# Pairing with an exposed strand: a minibinder for a phage CI repressor

An exposed β-strand poses a double chemical problem. Its backbone amides and carbonyls need hydrogen-bond partners at the right spacing, while the side chains around it need a surface that matches their shape and polarity. The site considered here, on the bacteriophage CI repressor protein from Campylobacter sp. FOBRC14, combined such a strand with an isoleucine-rich helix, a methionine-bearing surface and scattered charges. The target sequence may represent a single domain of the protein.

Target: MTKKEFDDTLKRLSLSRQEFCKITGLAYSTVSNWNDEKLPLPSWVDSWLVNYERSSSYDEIKRQILKIECPKNSIILSMADTNEHIIVEKKEPKVGDKVVVMNDAQMSVKEYPAKGEIIGVVVQILKK

Starting minibinder, 63 residues: QRLEDMTAAELIEELQKRNVAIIWEHDYAIVYDMETKRFTTVRGKYMLDILREIYVEVILENQ

Co-folded model of the target and the binder:
Amino acid sequence: MTKKEFDDTLKRLSLSRQEFCKITGLAYSTVSNWNDEKLPLPSWVDSWLVNYERSSSYDEIKRQILKIECPKNSIILSMADTNEHIIVEKKEPKVGDKVVVMNDAQMSVKEYPAKGEIIGVVVQILKK
Amino acid sequence: QRLEDMTAAELIEELQKRNVAIIWEHDYAIVYDMETKRFTTVRGKYMLDILREIYVEVILENQ
Repeated sequence: MTKKEFDDTLKRLSLSRQEFCKITGLAYSTVSNWNDEKLPLPSWVDSWLVNYERSSSYDEIKRQILKIECPKNSIILSMADTNEHIIVEKKEPKVGDKVVVMNDAQMSVKEYPAKGEIIGVVVQILKK
Repeated sequence: QRLEDMTAAELIEELQKRNVAIIWEHDYAIVYDMETKRFTTVRGKYMLDILREIYVEVILENQ
């Protein structure tokens, strides 16, 4: 990981060098002195930032879920690579309903009628 | 009914009675049980296996 990549990654994660130092226990001068020519970044920094990003995303998901008021007899689903939380009810779908289907170990949202095992009807969509 | 015989739709039908949230990642799910207010993590490759584990954690072990 280059110094530029490190600084760009911190900015993308909204993480200051000061915060990075606080969490990792490194002195600020240690991090400031890293350079690609004579004092390159330690090899662990890249994987540490990857893991930090995953942990931050996990905490954000928890905060989002805690704010949702889910109706009785409903379930909240959120699938990988979507920007939505969906509220799903088990009920008989009608043509034009959005339904969650299971096909080959994957869930997806489709318009009824749809092929696959119908898990339930989408009754509400919330942005993450 | 035996756990291994339950379909994904049947598992979801039971889970919706408790108002759970399931957040799927590629190799795990984050589960929030709104009744107990607990977060847990379930690992697995296949969604049906994850759903079975969620059913055990939320329904069978918290009754």

All structures and binding effects described here were predicted by computer, and none was measured.

In the starting model, binder strand 1 paired its backbone with target I76, S78 and A80. Binder helix 1 lay against target I75, K90 and I119, strands 2 and 3 covered the target helix from Y58 to L66, and helix 2 reached target M107. Each new design was compared with its parent, the best design up to that point, and only an improvement replaced the parent.

## The binder helices and the paired strand

The substitution L51M left computed binding about the same, and the parent stayed. In binder helix 2, leucine had rested against target M107, and the more flexible methionine reached both M107 and M102. Elsewhere, some packing by binder I22, I23 and I30 disappeared, which may have offset the wider reach.

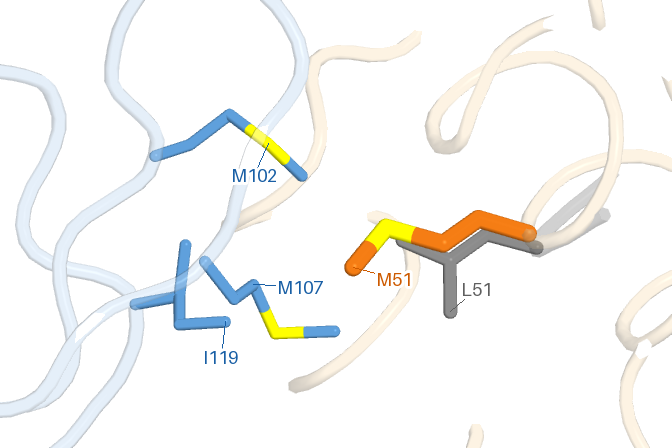
L51M is shown near target M102, M107 and I119, with the old side chain in gray, the new one in orange and target residues in blue. Dashes in these pictures mark polar contacts in a single prediction; the text counts only contacts that most of the models share.

Q16H+A21V ranked worse and was dropped. In helix 1, glutamine had hydrogen-bonded to the backbones of target N73 and K90, while its own backbone bonded to target S74. Histidine added packing against target I75 and E89 but kept only the bond to N73, and nearby binder N19 lost its bonds to target P71 and S74. In strand 1, valine met target I65 and I76 just as alanine had. The lost hydrogen bonds offered a plausible cause, although the two substitutions were not separated.

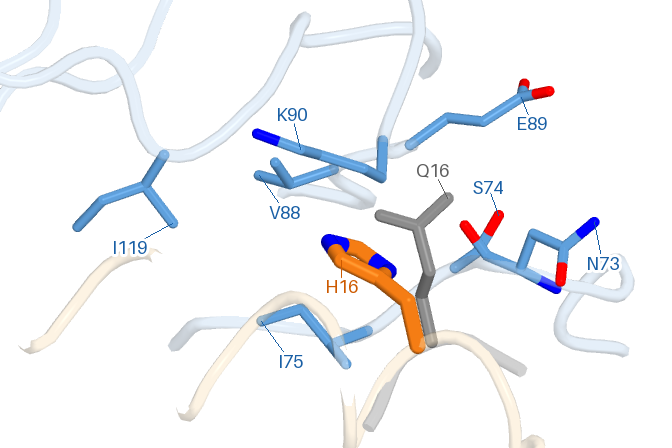
Q16H is shown with target N73, S74, I75, E89 and K90.

On its own, W24K outperformed the parent in silico and was carried forward. At this strand 1 position, both residues made backbone hydrogen bonds with target S78 and A80 and lay against target M79. Lysine's methylene chain can supply nonpolar contact while its charged tip stays in water, so the indole ring was apparently dispensable. The contacts did not explain why lysine ranked higher.

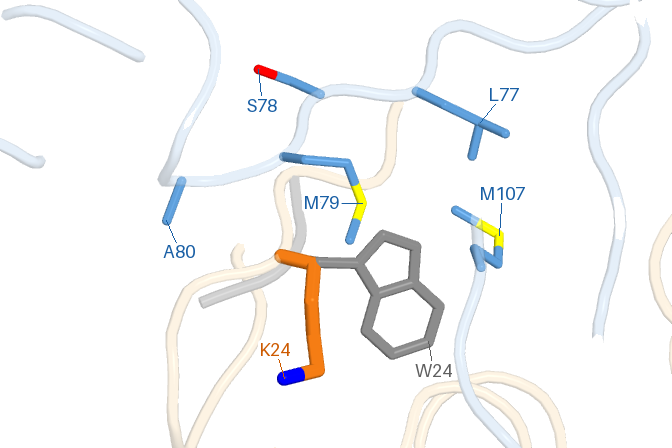
W24K is shown beside target L77, S78, M79 and A80.

With Q16E+Y28F, computed binding went down, and neither substitution was kept. Glutamate in helix 1 gave up contact with target N73, gained I75 and E89, and hydrogen-bonded to the backbone of target K90. In strand 2, phenylalanine reached target R54, where tyrosine had lacked a consistent partner. A carboxylate near target E89 may have cost more than the added contacts returned, but Y28F could also have contributed.

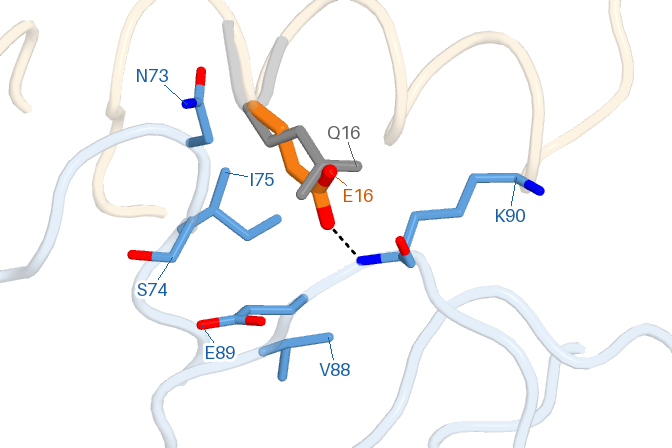
Q16E is shown among target N73, S74, I75, E89 and K90.

The predicted effect of A21L+T41Q was strongly negative, so the parent remained. Binder A21 had sat against target I65 and I76, where the target's helix met its strand, while T41 in strand 3 had only grazed target Y58. The new design could not be placed reliably on the target, leaving its contacts unknown. One reasonable inference was that leucine overfilled the space beside the paired backbones.

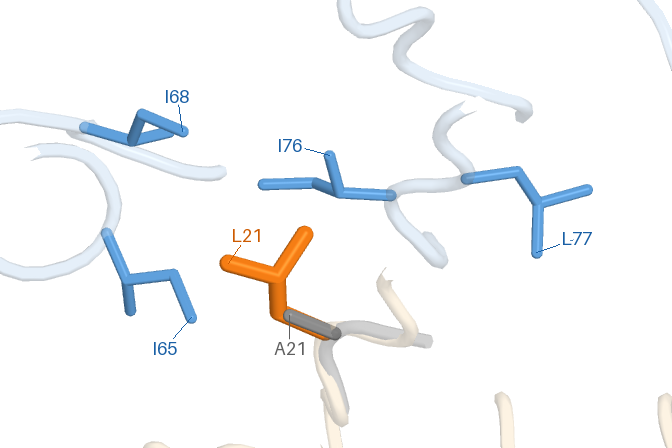
A21L is shown with target I65, I68, I76 and L77.

A8R+F39Y ranked far worse and was discarded. In the parent, A8 near the start of helix 1 had touched target M102 and used its backbone to hydrogen-bond with target E117. F39 in strand 3 had covered target K62, I65 and L66. No dependable model of the new complex emerged. Arginine brought bulk and charge to a small nonpolar contact, and tyrosine brought a hydroxyl to a largely nonpolar one, so either could have been responsible.

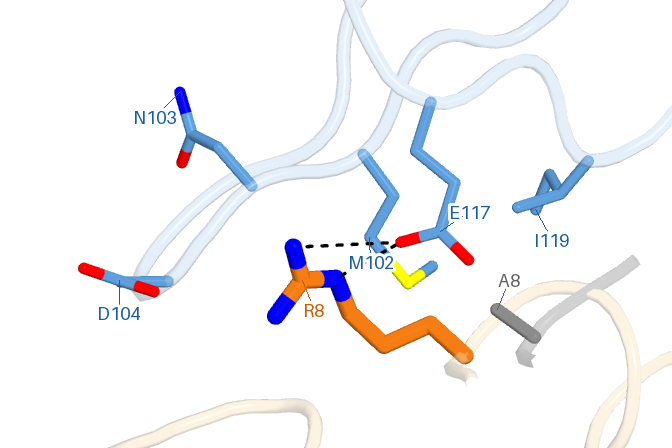
A8R is shown near target M102, D104, E117 and I119.

I12V+K45R made no appreciable difference in silico and was not adopted. Valine, one carbon smaller than isoleucine, preserved the helix 1 contacts with target I75 and I119. At binder loop position 45, arginine merely brushed target Q106, as lysine had. Both exchanges conserved the chemistry and the partners, consistent with the neutral result.

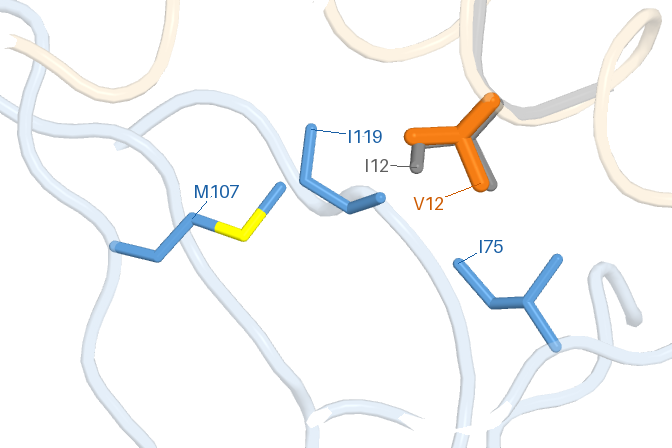
I12V is shown with target I75, M107 and I119.

## The binder sheet and the target helix

I23L underperformed in silico, and the parent kept its isoleucine. Both isomers contacted target I61, I65 and S78 from strand 1, and binder N19 even gained a contact with target K72. The contacts therefore gave no explanation. Moving the branch point may have altered the fit in ways that the identity of the neighbors did not reveal.

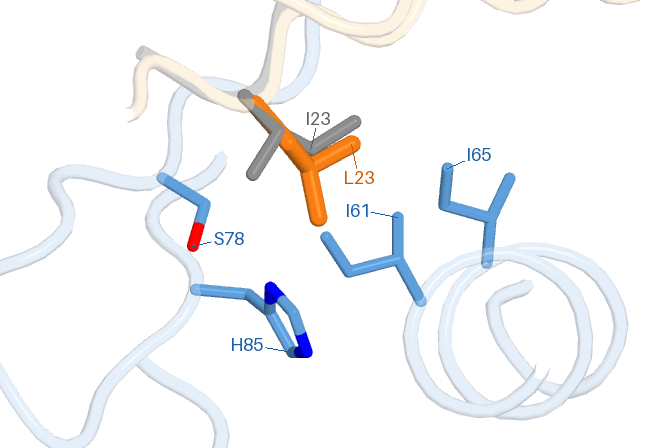
I23L is shown facing target I61, I65, S78 and H85.

For I23N+Y46T the predicted effect was positive, and this design became the parent. Asparagine retained only target I61, while threonine in the binder loop touched target A105 as tyrosine had. Packing shifted along the target helix: binder M34 gained target I65, binder F39 gained target Y58 and I61, and binder Y32 and F39 both left target L66. The sheet may have settled more favorably, though the gain could not be assigned to either substitution.

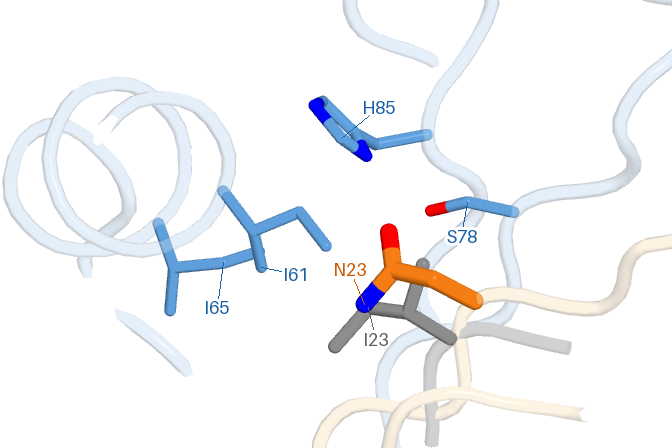
I23N is shown with target I61, I65, S78 and H85.

Computed binding went up with Q16A+F39W, and both substitutions were retained. Alanine gave up glutamine's packing and hydrogen bond with target K90, stayed against target N73 and S74, and formed a backbone-to-backbone bond with S74. Tryptophan covered target K62, I65 and L66, whereas phenylalanine in the parent had met Y58, I61 and K62. Binder Y32 also regained target L66, though binder I30 and M34 lost some packing. A small residue may have eased the backbone's approach while a broad ring covered the helix, but only the pair was assessed.

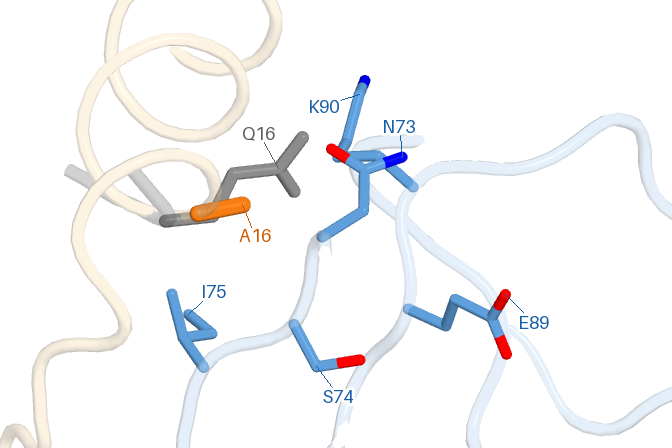
Q16A is shown beside target N73, S74, I75 and K90.

I30M+W39D ranked about level with the parent, which stayed in place. Methionine in strand 2 kept isoleucine's contact with target Y58. Aspartate lost the ring's packing against target I65 and L66, but formed a hydrogen bond with target Y58 and a salt bridge with target K62. Elsewhere, binder R43 came close to the like-charged target R54. The new polar bonds may have roughly balanced these costs, suggesting that this part of the helix offered more than one kind of partnership.

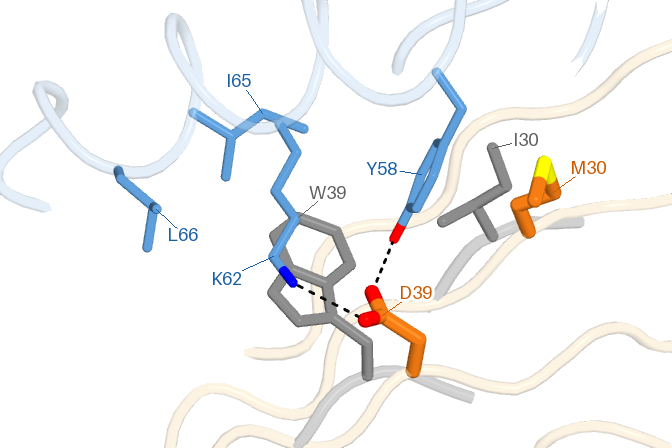
W39D and I30M are shown against target Y58, K62, I65 and L66.

## The strand pair and its flanking contacts

A9S+A21K+I22F+T41S was expected to hurt binding severely and was not kept. Serine in helix 1 gained a hydrogen bond to target K90 but lost target I119. In strand 1, lysine reached the backbones of target I65 and I68, and phenylalanine added target I75 while preserving the strand pairing. Against these gains, position 41 lost its hydrogen bond to target Y58, and binder A16 lost its backbone bond to target S74. The larger strand residues may have displaced their neighbors, although four simultaneous changes left the cause uncertain.

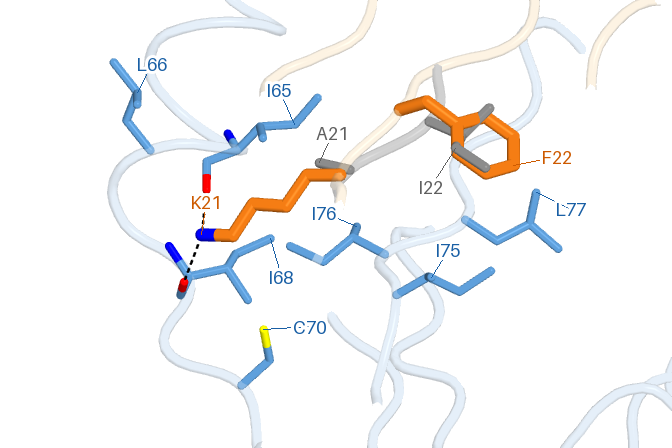
I22F and A21K are shown with target I65, I68, I75, I76 and L77.

E13Q+A16L+I22V+N23D underperformed by a wide margin in silico, leaving the parent unchanged. Binder Q13 still met target K90, and binder V22 kept the strand pairing and its contact with target L77. Leucine at position 16 added target I75 and K90 but lost the backbone bond to target S74. Aspartate at position 23 left target S78 and formed a salt bridge with target K128. Crowding at position 16 and a charge beside the nonpolar target I61 were both plausible costs.

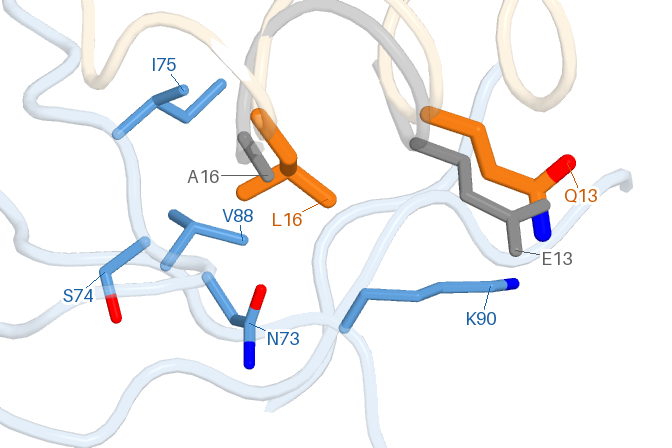
A16L and E13Q are shown near target N73, S74, I75 and K90.

The predicted effect of A9V+E25D was neutral, and the pair was not carried forward. Valine reproduced alanine's backbone bond to target E117 and its packing with target E117 and I119. In the binder loop, aspartate made fuller contact with target A80 than glutamate had. Binder L48 gained a backbone bond to target A105 while binder A8 lost its bond to target E117, perhaps an even trade.

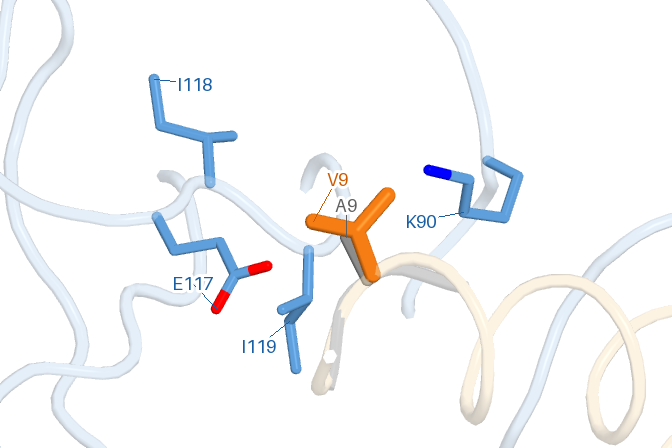
A9V is shown with target K90, E117, I118 and I119.

With E25D+Y32R, computed binding hardly moved, so the parent stood. This time aspartate hydrogen-bonded to target Y58 and lay against both Y58 and A80. Arginine in strand 2 held target I65 but lost tyrosine's contact with L66, and binder M34 came away from target C70 and I76. The gains at position 25 may have masked the thinner nonpolar packing.

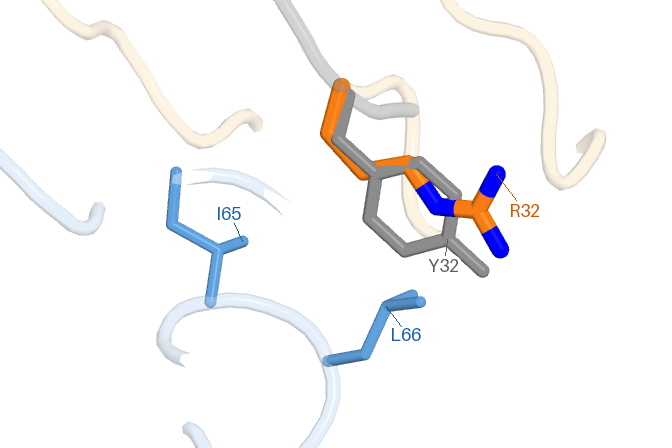
Y32R is shown beside target I65 and L66.

I12K+A21R+I22Q+W39Y ranked far worse and was set aside. In the parent, binder I12 had contacted target I75, K90 and I119, binder A21 target I65 and I76, binder I22 target L77, and binder W39 target K62, I65 and L66. The prediction gave no trustworthy arrangement for the new complex. Every substitution added charge or polarity against mostly hydrocarbon surface, so the cost of stripping water from those groups was a likely contributor.

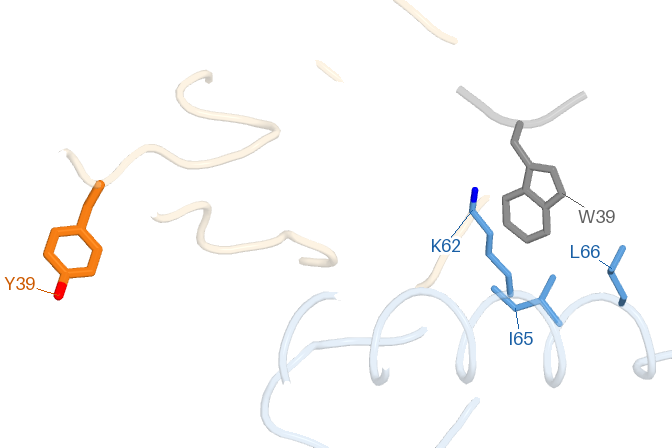
W39Y is shown near target K62, I65 and L66, with the variant laid onto the parent's pose.

## The loops at the rim

A9S+N19R+E25M+T41E was expected to help, and it became the new parent. Serine added a hydrogen bond to target K90 while keeping alanine's contacts with target E117 and I119. In the binder loop, asparagine had touched target C70 and bonded to the backbones of target P71 and S74; arginine instead lay along target C70, P71 and K72. Binder M25 only skimmed target I61 and A80, and binder E41 lost threonine's hydrogen bond to target Y58. Positions 9 and 19 seemed the likeliest sources of the gain, but neither was isolated.

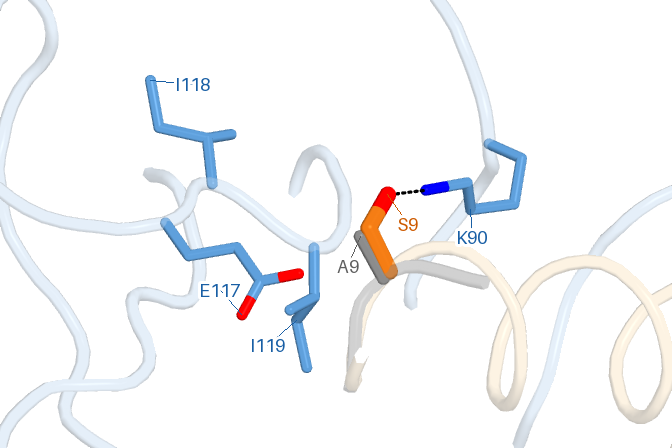
A9S is shown with target K90, E117, I118 and I119.

Computed binding went down sharply with R19I+Y32R, and the parent was retained. Binder R19 had followed the target loop from C70 to K72, and binder Y32 had covered target I65 and L66. The new design's position on the target was too uncertain to assign contacts. Because Y32R had been tolerated earlier, suspicion fell on the shorter, branched isoleucine. That earlier design had a different parent and also carried E25D, however, so Y32R was not cleared.

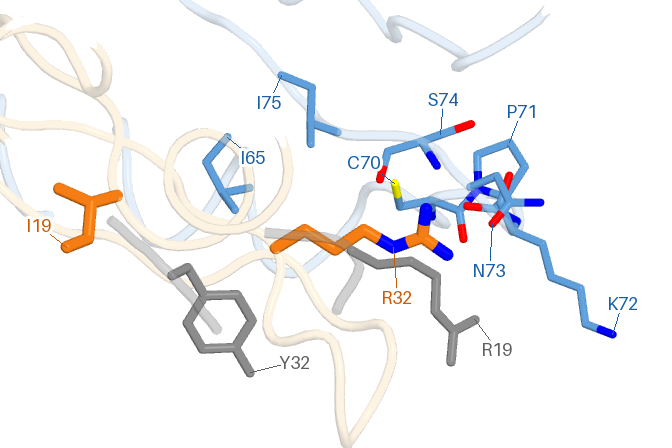
R19I and Y32R are shown near target I65, C70, P71 and K72, with the variant laid onto the parent's pose.

## The interface as a whole

The best design carried A9S+Q16A+N19R+I23N+W24K+E25M+F39W+T41E+Y46T. It ranked far better than the starting design, and its interface was predicted with confidence.

Best design: QRLEDMTASELIEELAKRRVAINKMHDYAIVYDMETKRWTEVRGKTMLDILREIYVEVILENQ

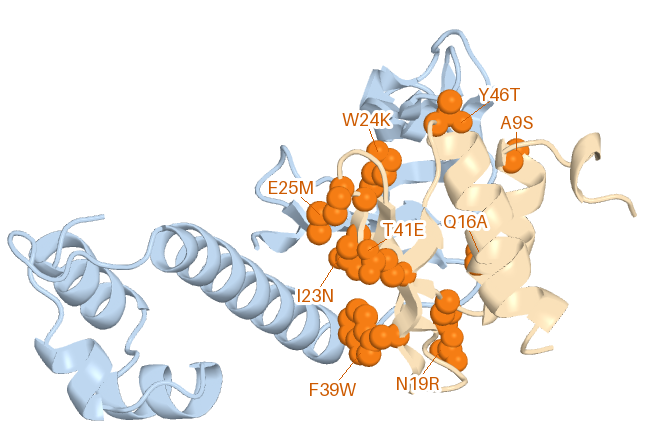
The whole final complex is shown with the target in pale blue, the binder in pale orange and the side chains that differ from the start as orange spheres.

The predictions favored a binder built on backbone pairing, with V20, I22 and K24 bonded to target I76, S78 and A80. Along that strand they favored a small alanine at position 21 and isoleucine at 22: every design that replaced either ranked lower, though always with other substitutions present. Single substitutions showed that lysine was preferred to tryptophan at binder position 24, and that leucine was a poorer choice than isoleucine at 23. In the best design, binder N23 touched target I61 and I65 and hydrogen-bonded to target S78.

In binder helix 1, the favored pattern was small residues at positions 8, 9 and 16, whose backbones bonded to target E117 and S74, with a branched nonpolar residue at 12 against target I75 and I119. Binder Y32 and W39 gave aromatic cover to target I65 and L66, although a design with aspartate at 39 ranked about as well as its parent. At the edges, the long binder R19 followed the target loop, and binder M47 and L51 supplied nonpolar contact with target M107.

The predictions disfavored designs with extra bulk at binder position 21, with histidine, glutamate or leucine at 16, or with long positive side chains at 8 or 12, each an inference from combined substitutions. Added contacts alone did not ensure better computed binding, and the favored designs combined intact strand pairing with side chains suited to the space around it.